# Side-chain changes in a nanobody designed against an HPt domain

The target was an HPt domain-containing protein from Bacteroidota: MVDRNNFRETYQIFDQDVIIEIINIYIDEYPEKLEKLARNIQERDLKSLRFNVHNLKGVLSNFSAPEAFEMIRNFEKMVVDLLEGNIQDLDETVFENQLSEIKTAVIKVGEELKTIKQEMEKGEFNFHPNG

The starting binder was a 118-residue nanobody: QVQLVESGGGLVQAGGSLRLSCAASGSTLSDSDLGWYRQAPGKERELVAAIIPLPGKTYYADSVKGRFTISRDNAKNTVYLQMNSLKPEDTAVYYCAAVIHELFKAYWGQGTQVTVSS

Backbone model:
Amino acid sequence: MVDRNNFRETYQIFDQDVIIEIINIYIDEYPEKLEKLARNIQERDLKSLRFNVHNLKGVLSNFSAPEAFEMIRNFEKMVVDLLEGNIQDLDETVFENQLSEIKTAVIKVGEELKTIKQEMEKGEFNFHPNG
Amino acid sequence: QVQLVESGGGLVQAGGSLRLSCAASGSTLSDSDLGWYRQAPGKERELVAAIIPLPGKTYYADSVKGRFTISRDNAKNTVYLQMNSLKPEDTAVYYCAAVIHELFKAYWGQGTQVTVSS
Repeated sequence: MVDRNNFRETYQIFDQDVIIEIINIYIDEYPEKLEKLARNIQERDLKSLRFNVHNLKGVLSNFSAPEAFEMIRNFEKMVVDLLEGNIQDLDETVFENQLSEIKTAVIKVGEELKTIKQEMEKGEFNFHPNG
Repeated sequence: QVQLVESGGGLVQAGGSLRLSCAASGSTLSDSDLGWYRQAPGKERELVAAIIPLPGKTYYADSVKGRFTISRDNAKNTVYLQMNSLKPEDTAVYYCAAVIHELFKAYWGQGTQVTVSS
């Protein structure tokens, strides 16, 4: 999920302890963010769903995970289309299936980030590699 | 094409202030991670300030804390660096940088010169 070379290249503009901090926040918070999405679907609260999926997309975008980002972006587009009347019915099965795929991707990104964080703490994931 | 263009540099007396601007075109900065770097003659480029909008973190180098403020104006697609209490050691070329999340890539401006005279 995480493109490690891209992550190293694009996020070298930050200090390592900043990157570790945002990884920790992601890992600690993503279970509740996913639970909010599930609850918004069950309650048909589309305005909250739009807000919460946009927030998850923004948080995830820090980690060079293009597949996971695209899944969430496509889900957000579907929610926006429903809110704007471009599609008329919430097909709860479609939303639940897509959310299930997003959950799997979000968890996998979290596990890969745990590995990257451990490497950073050991000095084995350098943002400024020697030539 | 994504482009970042810095402005607002110049010559200023020690103790003075400058505001640097970085205008983006070809992409929106609203969710982008943003930073300012500087490079003095004969030195390595160093990070000065950064914004990570989600989860909402701001970073400053120790040498500029309390004197410099990074901010952005999403309506103008512009990031700023307010530099107060300037010192001769702040003399450098200042570069704007952005990570554009949809492109998964960092972009750099061409730089603006700041010169602080005693």

The site was mostly helical. Target Ile13 and Phe14 sat in a loop, near the helical Thr10, Tyr11, Val18, Glu21, Ile22 and Ile25, while a second patch ran from around Val59 to Phe69. The binder's CDR2 faced mainly the Ile22 side, and its CDR3 reached from Ile13 to Phe69. Residues are numbered sequentially along each chain, not by an antibody scheme.

All structures and binding outcomes here were computed, and none was tested by experiment.

## Valine 99 to isoleucine and alanine 106 to leucine

In the binder's CDR3, Val99 rested against target Tyr11 and Ile13, and Ala106 against Thr10. Enlarging both improved predicted binding, and this design became the current lead. Ile99 added target Thr10, while Leu106 extended to Gln12 and Ile13. The extra hydrocarbon probably covered this surface better, though neither change can be credited alone.

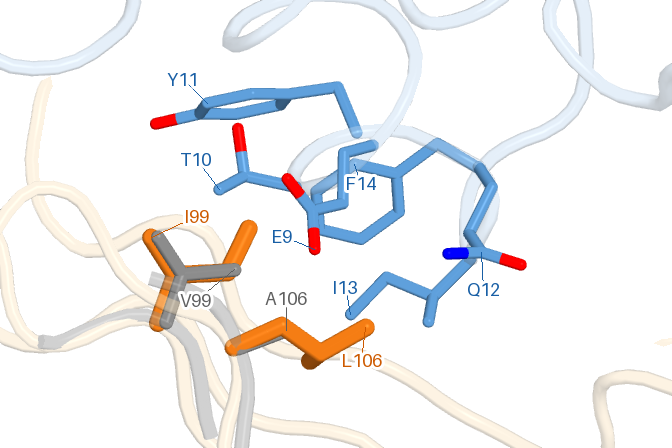
Ile99 and Leu106 near target Thr10 to Phe14, with old side chains gray, new ones orange and target residues blue. These views use one predicted model apiece and draw its polar contacts as dashes; a bond that most other predictions lack is treated as absent in the text.

## Lysine 57 to glycine and phenylalanine 104 to tyrosine

Lys57 in CDR2 now only grazed target Glu21 and Ile25. Phe104 in CDR3 lay against target Ser64, Pro66 and Phe69, its backbone hydrogen-bonded to Asn6. The calculation strongly disfavored the pair and could not place the binder reliably. Losing a positive charge near Glu21, or adding a hydroxyl to a packed ring, could each have been responsible.

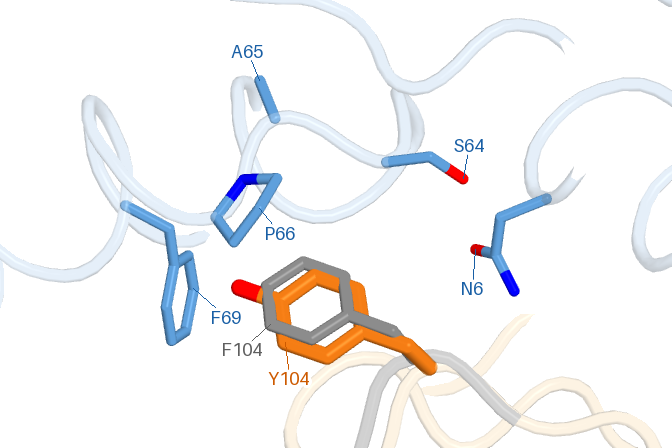
Phenylalanine 104 to tyrosine, with target Asn6, Ser64, Pro66 and Phe69.

## Aspartate 31 to glycine

Asp31 in CDR1 just brushed target His54. With glycine there, the binder was much less likely to bind, by the model. Gly31 had no stable contact, binder Asp33 lost its hydrogen bond to target Tyr11, and binder Glu102 left target Phe69. Aspartate may have helped position the loop.

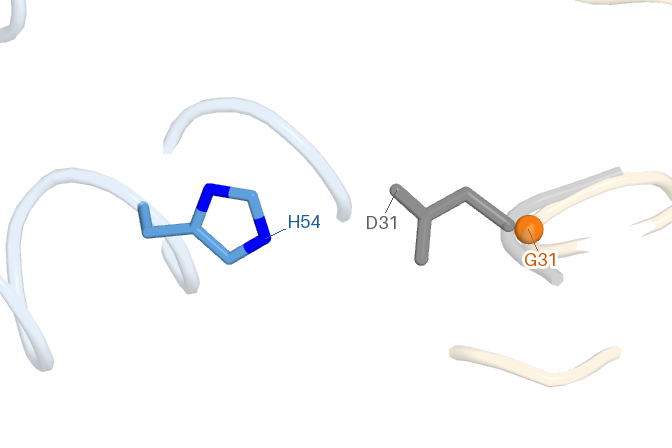
Aspartate 31 to glycine, beside target His54.

## Lysine 105 to leucine

Lys105 in CDR3 made only glancing contact with target Thr10. Leucine brought a large predicted loss, and no dependable pose emerged. So faint an original contact does not explain that result.

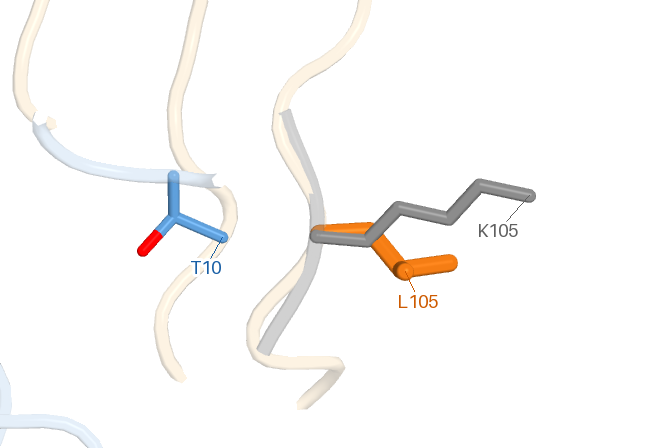
Lysine 105 to leucine near target Thr10, with the variant overlaid on the earlier pose.

## Aspartate 33 to phenylalanine

Asp33 in CDR1 hydrogen-bonded to target Tyr11 and leaned on Phe14. Predicted binding was sharply reduced by the swap. The new ring touched target Tyr11, Phe14, Ile22 and Asn62, but the hydrogen bond was gone, binder Ile99 left target Ile13, and binder Leu106 left target Thr10. Its bulk probably displaced the neighboring CDR3.

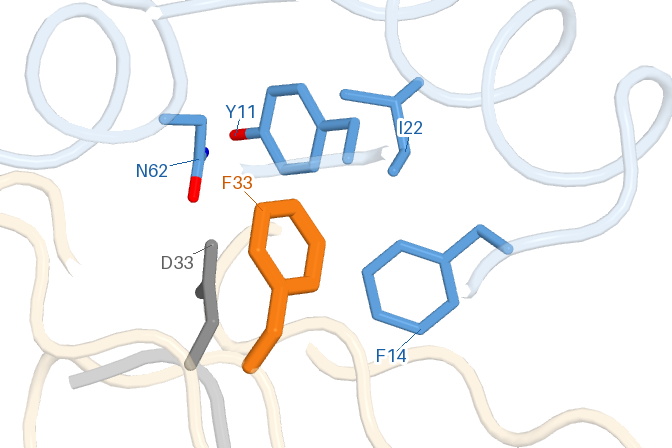
Aspartate 33 to phenylalanine, among target Tyr11, Phe14, Ile22 and Asn62.

## Glycine 56 to arginine

Gly56 in CDR2 had no consistent contact with the target. Arginine was predicted to boost binding and joined the current lead. It made no lasting contact either, so the contacts leave the gain unexplained. Long-range attraction to the acidic target is one possibility.

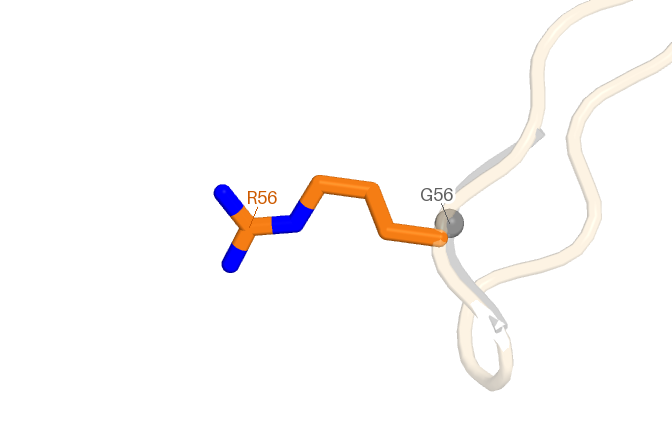
Glycine 56 to arginine, with no target residue close enough to draw.

## Leucine 54 to lysine and proline 55 to leucine

In CDR2, Leu54 sat against target Gly58 and Val59, with a backbone hydrogen bond to Asn62, and Pro55 covered target Ile22 and Ile25. Together the changes were predicted to diminish binding greatly. Leu55 added target Glu21, but Lys54 only skimmed its partners, and binder Ile52 and Tyr59 came away from target Ile22 and Val18. A charge may have been poorly suited to this nonpolar patch.

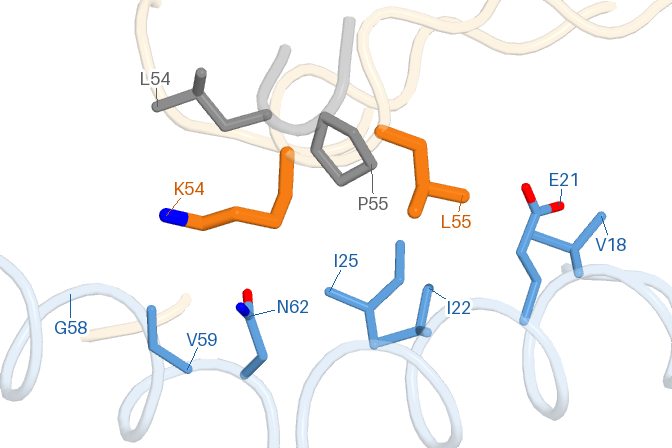
Lys54 and Leu55 near target Ile22, Ile25, Val59 and Asn62, with the old binder overlaid on the new pose.

## Proline 55 to isoleucine and leucine 106 to lysine

Pro55 lay on target Ile22 and Ile25, while Leu106 spanned Thr10, Gln12 and Ile13. This design was far less likely to bind, by the model. Ile55 kept proline's partners and added target Glu21, but Lys106 made only faint contacts. Binder Tyr37 lost its hydrogen bond to the target's Ile13 backbone, and binder Asp33 left target Tyr11 and Phe14. Lysine beside hydrophobic Ile13 was the likelier cause, though it was not tested alone.

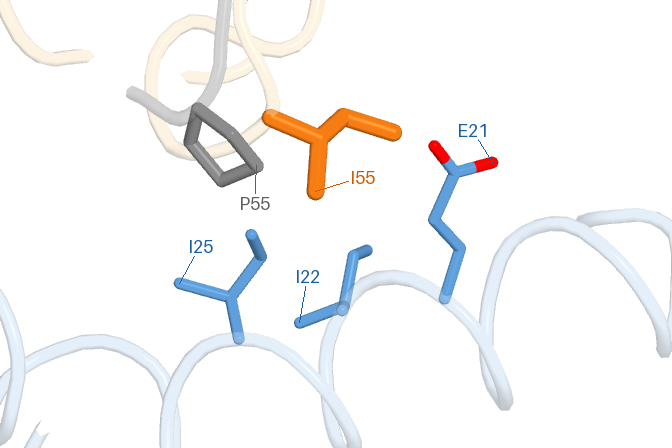
Proline 55 to isoleucine by target Glu21, Ile22 and Ile25, with the old binder overlaid on the new pose.

## Histidine 101 to arginine and glutamate 102 to methionine

His101 in CDR3 hydrogen-bonded to target Tyr11, Ser61 and Asn62, and Glu102 rested on Phe69. A large predicted loss followed. Arg101 still touched Ser61 but hydrogen-bonded only to Asn62, and Met102 hardly reached Phe69. Histidine's compact ring, which can both donate and accept hydrogen bonds, probably fitted this polar cluster better.

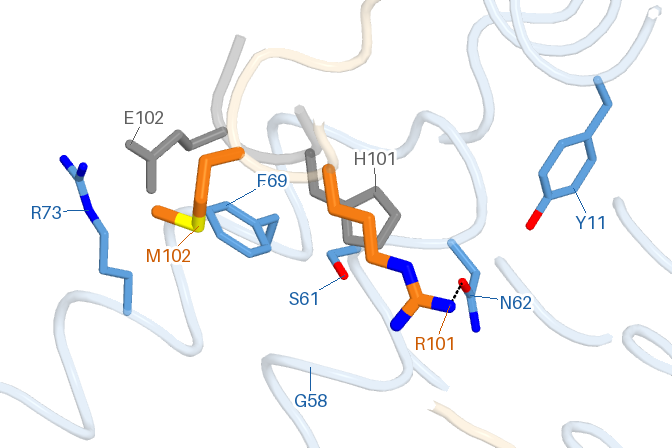
Arg101 and Met102, with target Tyr11, Ser61, Asn62 and Phe69.

## Aspartate 31 to histidine

Asp31, still at the fringe of target His54, was exchanged for a ring. The change was heavily disfavored by the calculation. His31 packed against His54 and hydrogen-bonded to it, but binder Asp33 and His101 both lost their hydrogen bonds to target Tyr11, and His101 shifted its Ser61 bond to the backbone. As with glycine, removing this aspartate seemed to unsettle the interface further in.

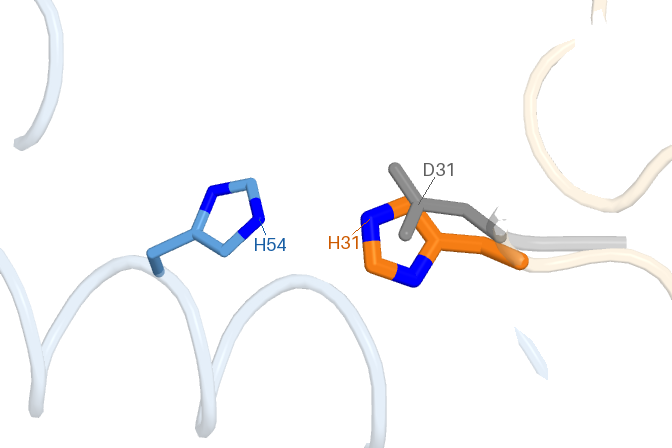
Aspartate 31 to histidine, beside target His54.

## Histidine 101 to phenylalanine and leucine 106 to threonine

His101 bridged target Tyr11, Ser61 and Asn62, and Leu106 covered Thr10, Gln12 and Ile13. Predicted binding fell steeply. Phe101 touched target Ser61 and Phe69, but its ring could not hydrogen-bond. Thr106 kept Ile13 and bonded to the Thr10 backbone, yet lost Gln12. Either the missing histidine bonds or the reduced nonpolar cover may have mattered.

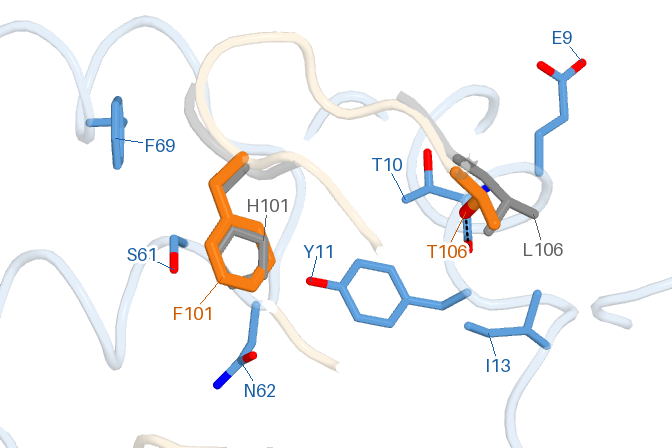
Phe101 and Thr106, with target Thr10, Tyr11, Ile13, Ser61, Asn62 and Phe69.

## Proline 55 to valine

This time Pro55, on target Ile22 and Ile25, was changed alone. The result was a predicted gain, and valine entered the current lead. Val55 touched target Glu21 and Ile22, while binder Leu54 moved off target Gly58 and onto Ile25, Asn62 and Phe63. Better burial of that leucine apparently outweighed losing its backbone hydrogen bond and the bond from binder Asp33 to target Tyr11. The Ile55 design had shown a similar leucine shift, further implicating its Lys106.

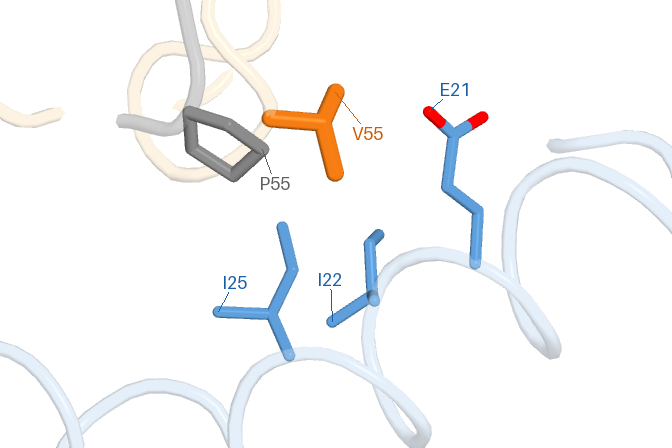
Proline 55 to valine by target Glu21, Ile22 and Ile25, with the old binder overlaid on the new pose.

## Phenylalanine 104 to isoleucine

Phe104 now covered target Ser64, Ala65, Pro66 and Phe69. Isoleucine was predicted to diminish binding severely. The backbone bond to target Asn6 survived, but Ala65 and Phe69 slipped out of reach, and binder Glu102 also left Phe69. This patch appeared to need the breadth of a ring.

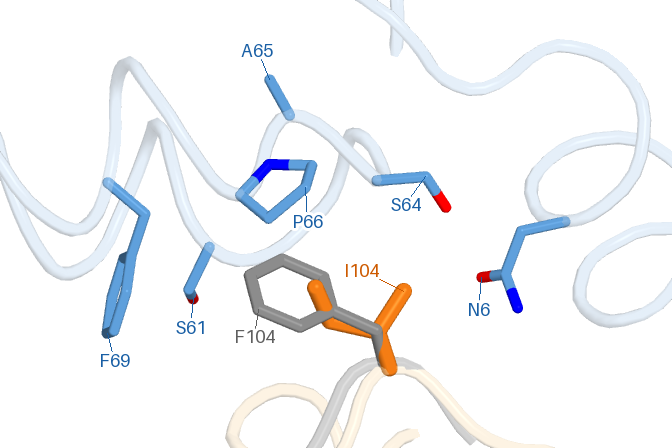
Phenylalanine 104 to isoleucine, with target Asn6, Ser64, Ala65, Pro66 and Phe69.

## Serine 32 to alanine and alanine 50 to threonine

Ser32 in CDR1 had no regular partner, and Ala50 in CDR2 scarcely met target Phe14. The calculation favored this design, and both changes passed into the current lead. Thr50 settled against Phe14, plausibly filling a small gap. Ala32 stayed clear of the target, but an indirect contribution could not be excluded.

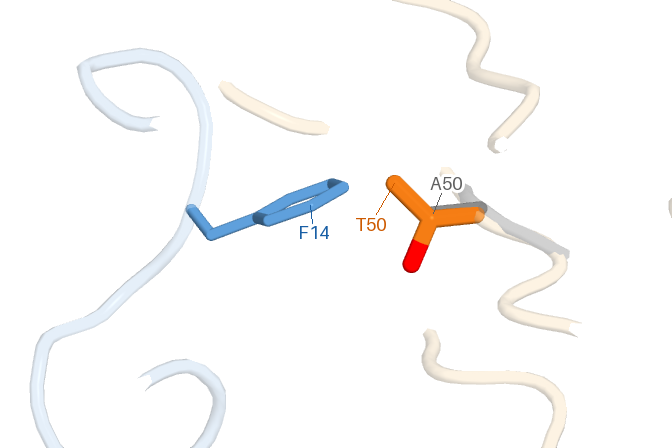
Alanine 50 to threonine, beside target Phe14.

## Phenylalanine 104 to methionine and leucine 106 to phenylalanine

Phe104 lay across target Ser64, Ala65, Pro66 and Phe69, and Leu106 touched Gln12 and Ile13. Predicted binding was greatly reduced. Like isoleucine, Met104 missed Ala65 and Phe69. Phe106 kept only Ile13 and may have crowded it, since binder Ile99 lost that contact and binder Tyr37 lost its hydrogen bond.

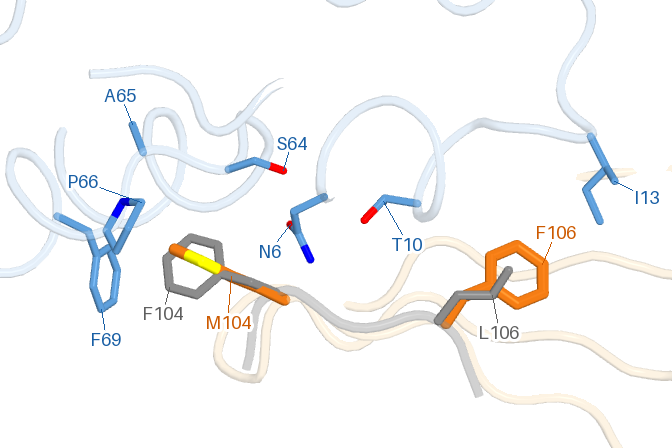
Met104 and Phe106, with target Thr10, Ile13, Ala65, Pro66 and Phe69.

## Leucine 54 to valine

Leu54 nestled among target Ile25, Val59, Asn62 and Phe63. Shortening it left the binder much less likely to bind, by the model. Val54 picked up target Ile22 but lost Ile25 and Phe63, suggesting that it was too short to fill the pocket.

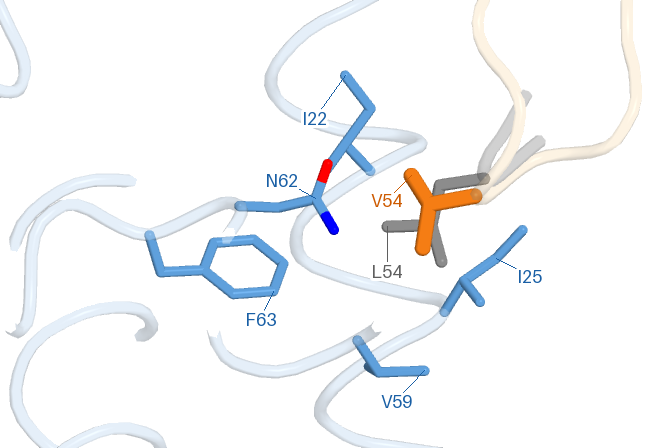
Leucine 54 to valine, among target Ile22, Ile25, Val59, Asn62 and Phe63.

## Isoleucine 52 to leucine and leucine 54 to tyrosine

Ile52 in CDR2 bridged target Phe14 and Ile22, and Leu54 occupied the pocket by Ile25 and Phe63. The pair produced a large predicted loss. Leu52 traded Ile22 for target Val18. Tyr54 reached Ile22 and hydrogen-bonded to the target's Tyr26 backbone but left Ile25, while binder Val55 lost target Glu21. The altered shapes probably disturbed the loop's fit.

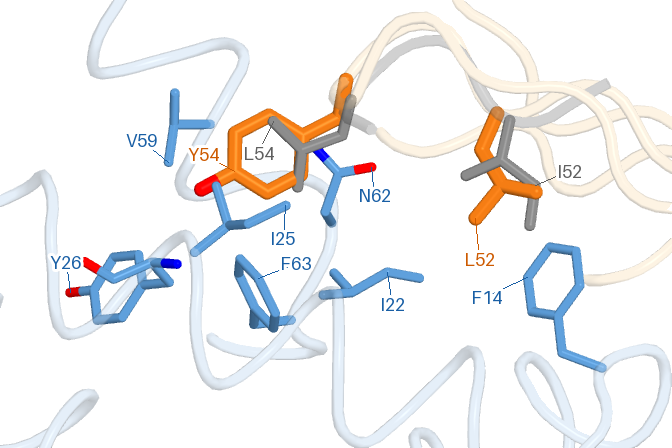
Leu52 and Tyr54, with target Phe14, Ile22, Ile25, Tyr26 and Phe63.

## What this target wants from a binder

The best design carried Ala32, Thr50, Val55, Arg56, Ile99 and Leu106. Its interface was modelled with confidence, and its predicted binding was far better than the starting binder's.

Its sequence was: QVQLVESGGGLVQAGGSLRLSCAASGSTLSDADLGWYRQAPGKERELVATIIPLVRKTYYADSVKGRFTISRDNAKNTVYLQMNSLKPEDTAVYYCAAIIHELFKLYWGQGTQVTVSS

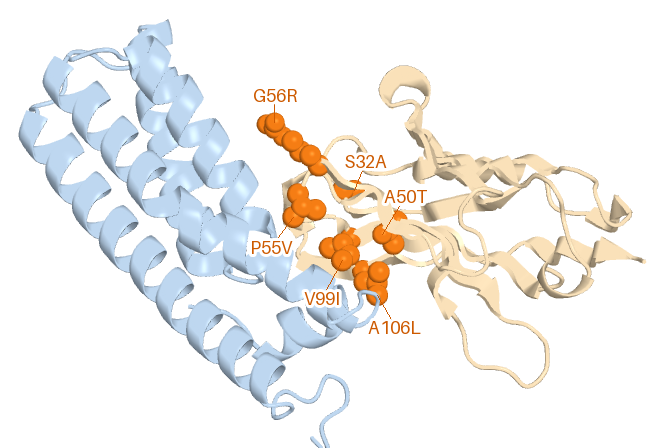
The final complex, with the target pale blue, the binder pale orange and changed side chains as orange spheres.

The predictions favored closely fitted, mostly nonpolar cover around target Ile13 and Phe14, supplied by binder Thr50, Ile52, Ile99 and Leu106, with framework Tyr37 and Trp108 alongside. In CDR2 they favored a leucine at 54 reaching target Ile25 and Phe63, and a small branched valine at 55 against Ile22. Binder Lys57 and Tyr59 gave target Glu21 a salt bridge and a hydrogen bond, and arginine was preferred to glycine at 56. In CDR3 they favored a hydrogen-bonding histidine at 101 beside target Ser61 and Asn62, and a phenylalanine at 104 against Pro66 and Phe69.

The calculations argued against a bulky ring at binder position 33, a shorter side chain at 54, an aliphatic one at 104, and replacing Asp31 or Lys105 despite their faint contacts. Lysine at 54 or 106 and rings at those positions also fared poorly, though only in paired changes. Added contacts were not enough, and they were often disfavored when they disturbed the neighboring fit.